Target, an ImmA/IrrE family metallo-endopeptidase from Sporolactobacillus: MSSRIDQIVAAHIKRFKTNDPFKIAAANNIMVKFWTFSNNEVFGIYRYERRNRFVFINRNLPISQQIFTCGHEVFHALYHTRMNTLFLSKNTLYPVGRFEREASEYSTKLLLYGISKNSDMTKESVCKEYGIPYEMQQYM

Starting nanobody, numbered sequentially along the chain: QVQLQESGGGLVQPGGSLRLSCAASGTISSINGMGWYRQAPGKERELVASISASDIELYAESVEGRFTISRDNVKNTLYLQMNSLKPEDTAMYYCRDRYDPSWGQGTQVTVSS

Here is the predicted structure of the unmutated complex.
Amino acid sequence: MSSRIDQIVAAHIKRFKTNDPFKIAAANNIMVKFWTFSNNEVFGIYRYERRNRFVFINRNLPISQQIFTCGHEVFHALYHTRMNTLFLSKNTLYPVGRFEREASEYSTKLLLYGISKNSDMTKESVCKEYGIPYEMQQYM
Amino acid sequence: QVQLQESGGGLVQPGGSLRLSCAASGTISSINGMGWYRQAPGKERELVASISASDIELYAESVEGRFTISRDNVKNTLYLQMNSLKPEDTAMYYCRDRYDPSWGQGTQVTVSS
Repeated sequence: MSSRIDQIVAAHIKRFKTNDPFKIAAANNIMVKFWTFSNNEVFGIYRYERRNRFVFINRNLPISQQIFTCGHEVFHALYHTRMNTLFLSKNTLYPVGRFEREASEYSTKLLLYGISKNSDMTKESVCKEYGIPYEMQQYM
Repeated sequence: QVQLQESGGGLVQPGGSLRLSCAASGTISSINGMGWYRQAPGKERELVASISASDIELYAESVEGRFTISRDNVKNTLYLQMNSLKPEDTAMYYCRDRYDPSWGQGTQVTVSS
């Protein structure tokens, strides 16, 4: 049975013709910037300010995690628009809140959309390759 | 399915340059992100450069400022310009479409004095 997030991902793929979160951001006038944070615990932030939607991605992350973070924050920009959010590499409690779970679930399913299922890769190795947090394996 | 063929590797001295090419059998431009990966002996493959469908270029810290990813959508070819090469860059290099988990044969880059 398709979840709400599954339906959103399918609709976005159909509408934007891509699983690339940077292109989805551009198509929706979401401003993506790369910033230096003091440590790698901060993956990114989403800010709504003066009617502009800003996504800030930690430039010190590995590439795969930067891409995942973009998808995560784009979901906030589209579905949690009026919230200012902070995305951390690890929470004290998992899942901490519905909004962060939804954003990570979206990014996970977006990035894996259309991936060949005949791969010999384990869920763990797929998560590592695509920058997906380990706990998101349950949504794969 | 997009099929990819890497080429352009070789033996170079430290400080030298190489340009890798990745010829694709299908469109590599507007739908998918593409990337260059490398694998040194005894190590896991790592993504060193990525270009998004909107032409956002991302680089691993170890190669930033030295490597440049680009693509030619007319020729369906992905490139990696590697400058200021170091012995640590020695590896088998692979290109890949983010949608397709399969790997090609790769092209060897060896940086040695």

Every structure and effect described here comes from computer prediction, not from measurement.

## Positions 31 and 50

Q: What does I31→D + S50→N do to the starting nanobody?

A: Predicted binding is much stronger, and this mutant becomes the reference. In CDR1, D31 keeps the backbone hydrogen bond to target T18 and adds a salt bridge to target K23, plausibly because a carboxylate suits this polar patch better than isoleucine. CDR2's N50, like the serine, only grazes target I63 and I67. Binder R98 also gains a hydrogen bond to target S64, so the credit cannot be pinned on one contact.

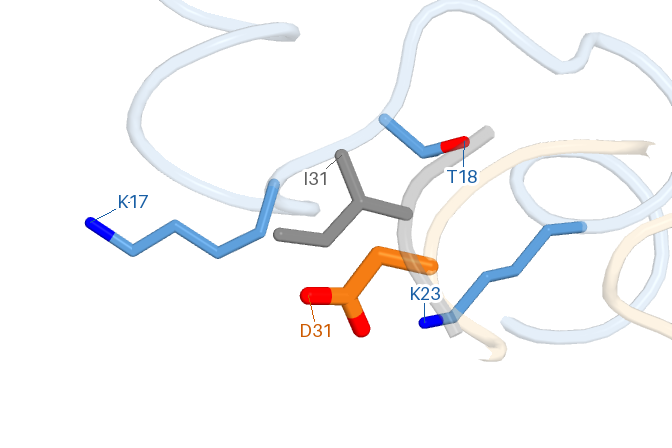
I31→D near target K17, T18 and K23, with the old side chain gray, the new one orange and target residues blue. Throughout, dashed lines are the polar contacts of just the one model drawn; the discussion ignores those that don't recur across predictions.

## Positions 52 and 99

Q: How does S52→T + Y99→S compare?

A: The modelled interface improves, and both mutations are kept. CDR2's T52 rests against target F22 as serine did, with an extra methyl group. In CDR3, S99 gives up the tyrosine's packing against target N19, L111, I115 and Y130. These contacts do not explain the gain.

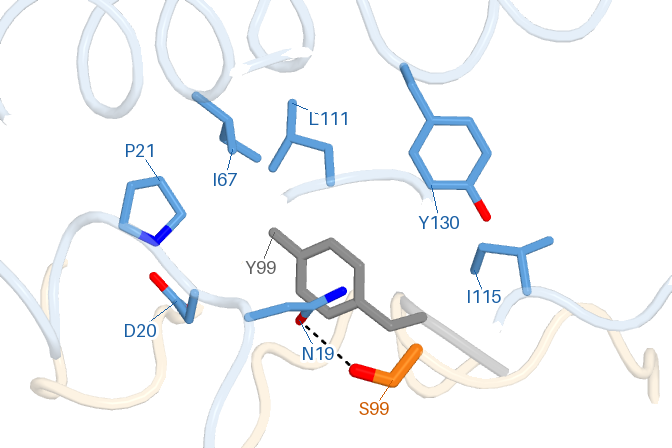
Y99→S near target N19, L111, I115 and Y130.

## Positions 53 and 58

Q: What follows from A53→H + L58→M in CDR2?

A: Predicted affinity falls sharply. H53 touches target F22 and K23 but loses alanine's backbone hydrogen bond to target D20. M58 reaches target Q66 while leaving F34 and I67, part of the hydrophobic patch that leucine covered. Binder D31 also loses its bond to target T18.

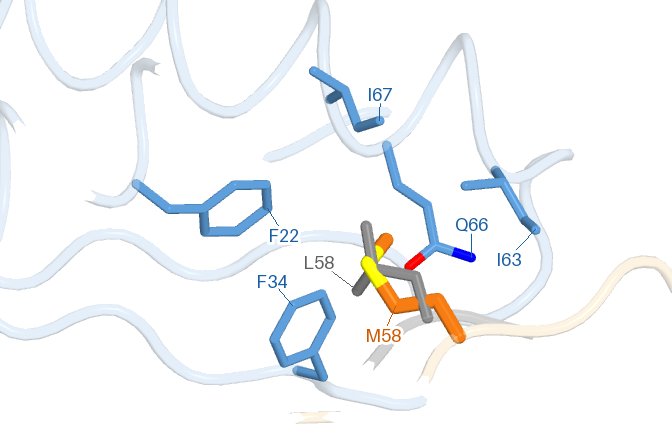
L58→M among target F22, F34, I63, Q66 and I67.

## Tyrosine at 53

Q: And A53→Y + L58→M?

A: This mutant also underperforms badly in silico. Y53 merely brushes target K23, and M58 retains target F34 but not I67. The backbone bonds to target D20, T18 and Y130 disappear. A ring at 53 may push the loops out of place, but both mutants carry M58, which could equally be responsible.

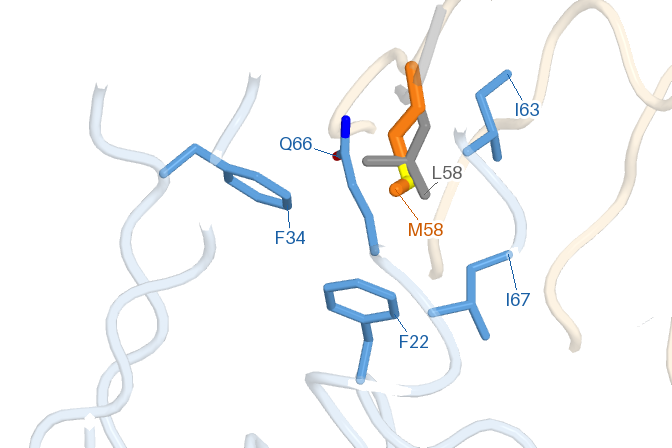
L58→M beside target F22, F34, I63, Q66 and I67.

## Positions 32 and 50

Q: What about N32→F + N50→S?

A: The modelled interface deteriorates greatly. CDR1's F32 lies against target N19, whereas asparagine skimmed target D20, and restoring S50 changes little visibly. An aromatic ring may suit this polar loop poorly, though the contacts offer no clear cause.

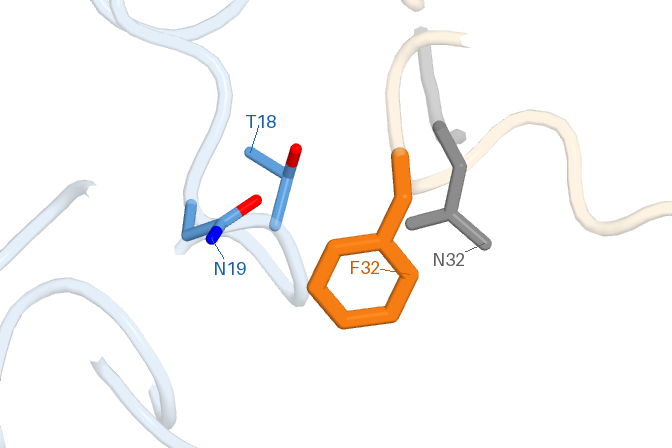
N32→F near target T18 and N19.

## Across the three loops

Q: How does G33→R + N50→A + L58→I + R96→T fare?

A: It is predicted to be severely damaging. The model cannot place this nanobody reliably, so its contacts are unknown. Arginine adds bulk near target D20, isoleucine reshapes a well-packed side chain, and threonine cannot form R96's salt bridge to target E129. No single mutation can be blamed.

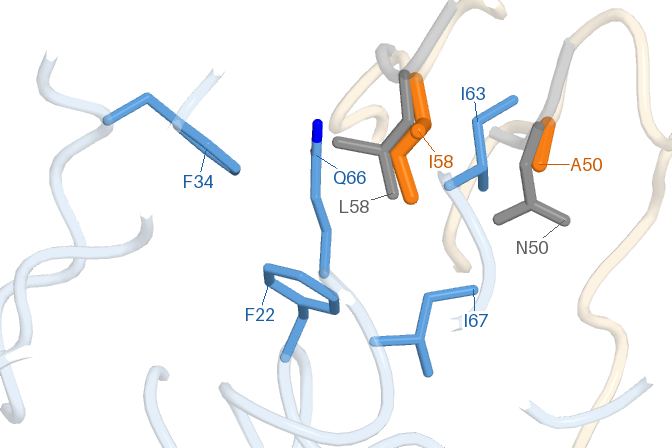
L58→I + N50→A laid onto the reference pose, near target F22, F34, I63 and I67.

## Positions 29, 33, 54 and 96

Q: What is the effect of S29→T + G33→S + S54→V + R96→K?

A: Predicted affinity rises, making this the new reference. S33 settles against target D20, which glycine hardly reached. V54 packs against target F22 and K23, whose ring and aliphatic stem should suit a small hydrophobic group. These gains may outweigh the loss of the salt bridge to target E129, which K96 scarcely reaches. Position 29 has no consistent contact before or after.

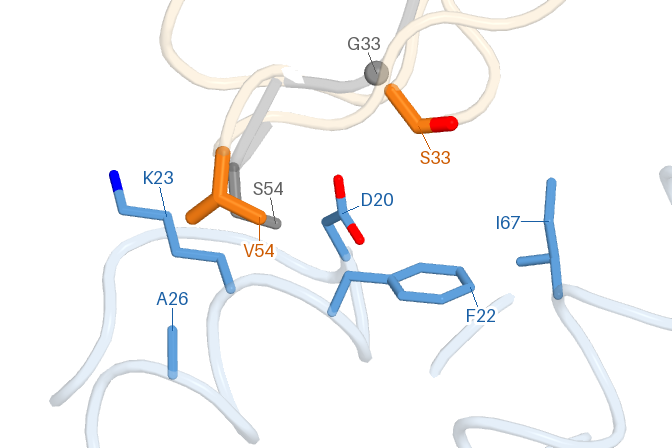
S54→V + G33→S near target D20, F22 and K23.

## Positions 96 and 98

Q: What happens with K96→Y + R98→I in CDR3?

A: Predicted binding is far weaker, and no dependable pose emerges. In the reference, R98 packs against target I67 and Y130, hydrogen-bonds to the backbone of target E129, and uses its own backbone to bond to Y130. Isoleucine has no polar tip to offer, a likely cost, although Y96 may also contribute.

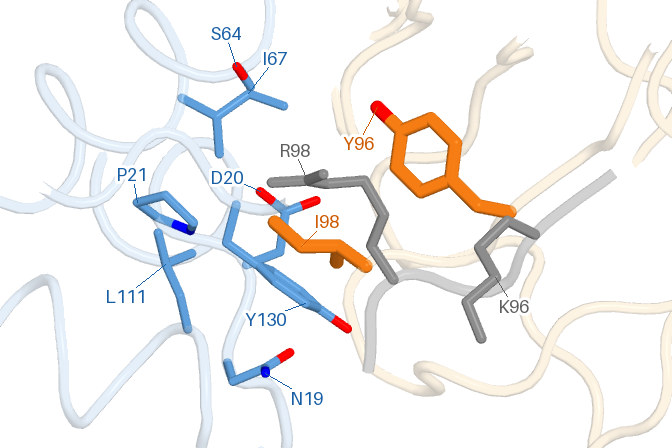
R98→I + K96→Y near target S64, I67 and Y130.

## Positions 33, 58, 59 and 101

Q: Where does S33→G + L58→G + Y59→L + P101→A lead?

A: In silico, it underperforms by a wide margin. G33 gains a backbone hydrogen bond to target D20, A101 packs against target I115, and position 59 stays peripheral. G58, however, abandons target F22, F34 and I67 and only grazes I63. Uncovering that hydrophobic patch is the likeliest cause.

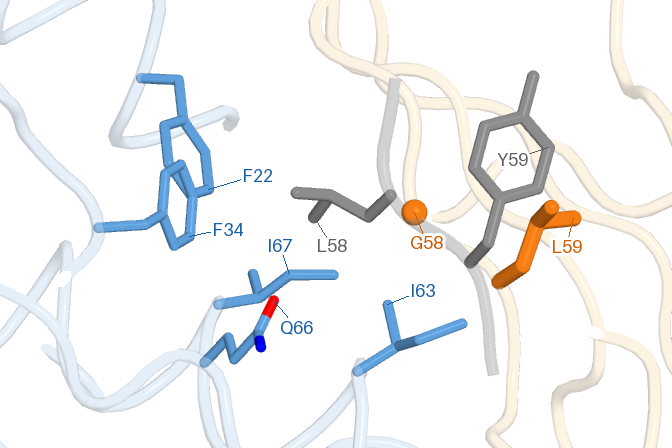
L58→G + Y59→L near target F22, F34, I63 and I67.

## Positions 32 and 52

Q: How does N32→K + T52→M perform?

A: Predicted affinity drops steeply. K32 finds no steady partner, despite the acidic target D20 near the old asparagine. M52 extends beyond target F22 to D20 and I67, while binder D31 loses its bond to target T18. The longer side chain may crowd the site.

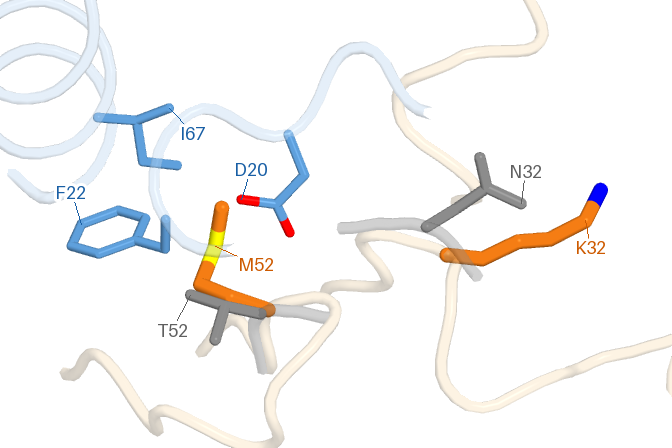
T52→M + N32→K near target D20, F22 and I67.

## Positions 52 and 98

Q: What comes of T52→S + R98→Y?

A: Predicted binding is weaker. S52 still meets target F22. Y98 packs against target I67, L111 and Y130 but loses both of arginine's hydrogen bonds, and binder L58 shifts from target I67 to Q66. Packing alone may not replace those bonds, though undoing T52 could matter too.

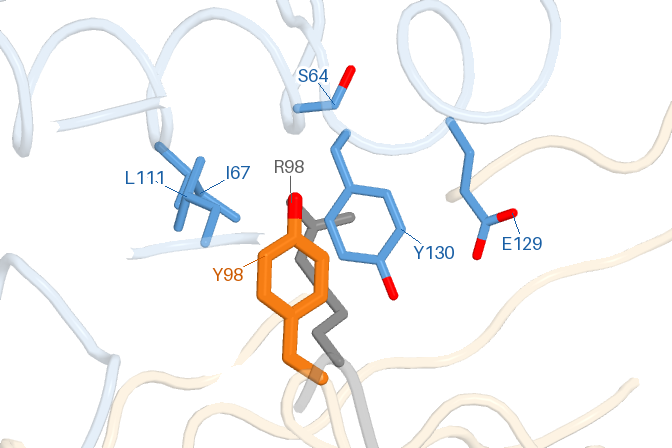
R98→Y among target I67, L111, E129 and Y130.

## Positions 59 and 98

Q: And Y59→V + R98→T?

A: The modelled interface deteriorates markedly. Position 59 just brushes target I63 either way. T98 keeps the backbone bond to target Y130 but loses the packing and the bond to target E129, suggesting that side-chain reach matters here.

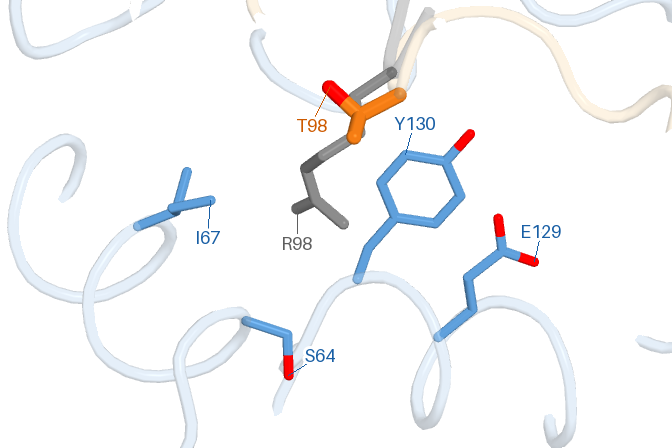
R98→T near target I67, E129 and Y130.

## Positions 58 and 98

Q: What does L58→E + R98→S do?

A: The pair is predicted to be highly damaging, and the binding mode becomes uncertain. In the reference pose, glutamate would put a charge against hydrophobic target F22, F34, I63 and I67, while serine would probably be too short to make arginine's side-chain contacts.

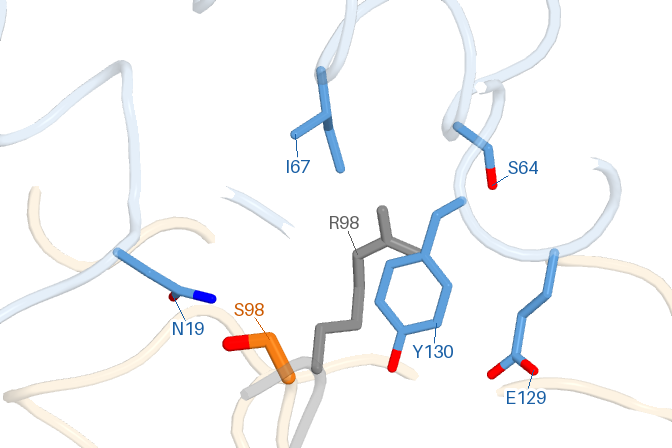
R98→S laid onto the reference pose, near target I67, E129 and Y130.

## Positions 52, 59, 98 and 99

Q: How does T52→I + Y59→W + R98→K + S99→G turn out?

A: Predicted affinity falls a long way, with no trustworthy pose. K98 keeps the positive charge but lacks arginine's flat, hydrogen-bonding guanidinium group. That may matter, but so may added bulk at 52 and 59 or a floppier CDR3 with G99.

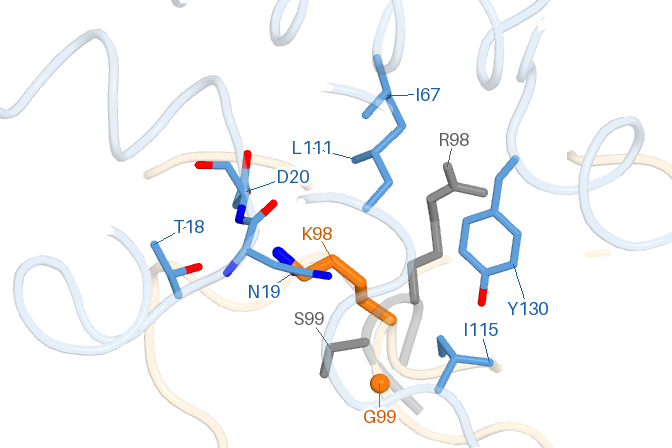
R98→K + S99→G laid onto the reference pose, near target N19, I67 and Y130.

## Positions 50, 54, 56 and 99

Q: What results from N50→S + V54→D + I56→Y + S99→N?

A: The mutant greatly underperforms the reference in silico. N99 gains a hydrogen bond to target N19, and Y56 meets target F22 and F34 as isoleucine did. But S50 loosens the packing that N50 makes against target I63 in this reference, and D54 keeps target K23 while losing F22. Hydrophobic contact may count for more at 54 than a charge beside the lysine.

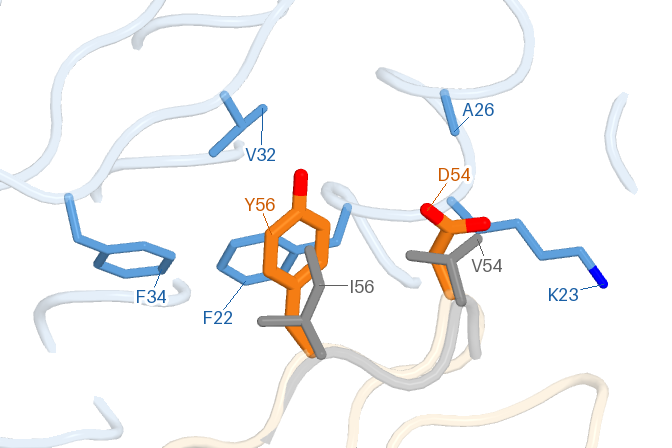
V54→D + I56→Y near target F22, K23 and F34.

## What the predictions favor

The best design carries S29→T + I31→D + G33→S + S50→N + S52→T + S54→V + R96→K + Y99→S. Its predicted binding is far stronger than the starting nanobody's, and its modelled pose is confident.

Final nanobody: QVQLQESGGGLVQPGGSLRLSCAASGTITSDNSMGWYRQAPGKERELVANITAVDIELYAESVEGRFTISRDNVKNTLYLQMNSLKPEDTAMYYCKDRSDPSWGQGTQVTVSS

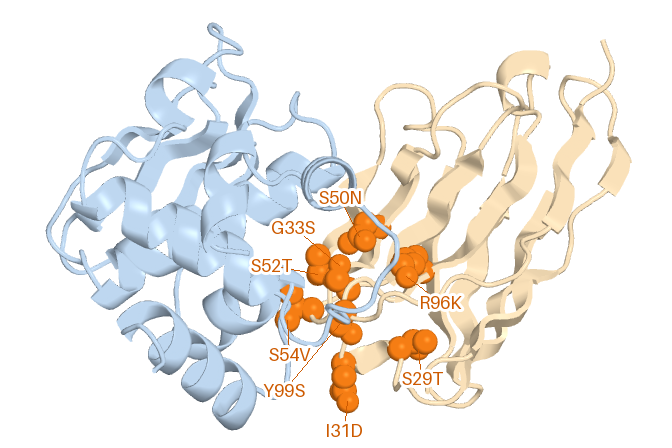
The final complex, with the target pale blue, the binder pale orange and the side chains that differ from the start as orange spheres.

Because mutations came in groups, the preferences at single positions are inferences. The predictions favor aliphatic side chains over the target's hydrophobic patch: binder L58 on F22, F34, I63 and I67, supported by I56, V54, a compact T52 and framework L47. They also favor binder R98, long enough to pack against target I67 and Y130 and polar enough to bond to the backbone of E129.

Along target T18 to K23, the favored binder residues are small or polar: D31 and A53 make backbone hydrogen bonds, and S33 packs against target D20. Binder N50 and S99 are retained, and framework E44 pairs with target K128. The predictions argue against bulk at binder 32, 52 and 53, negative charge at 54 or 58, and replacing L58 or R98.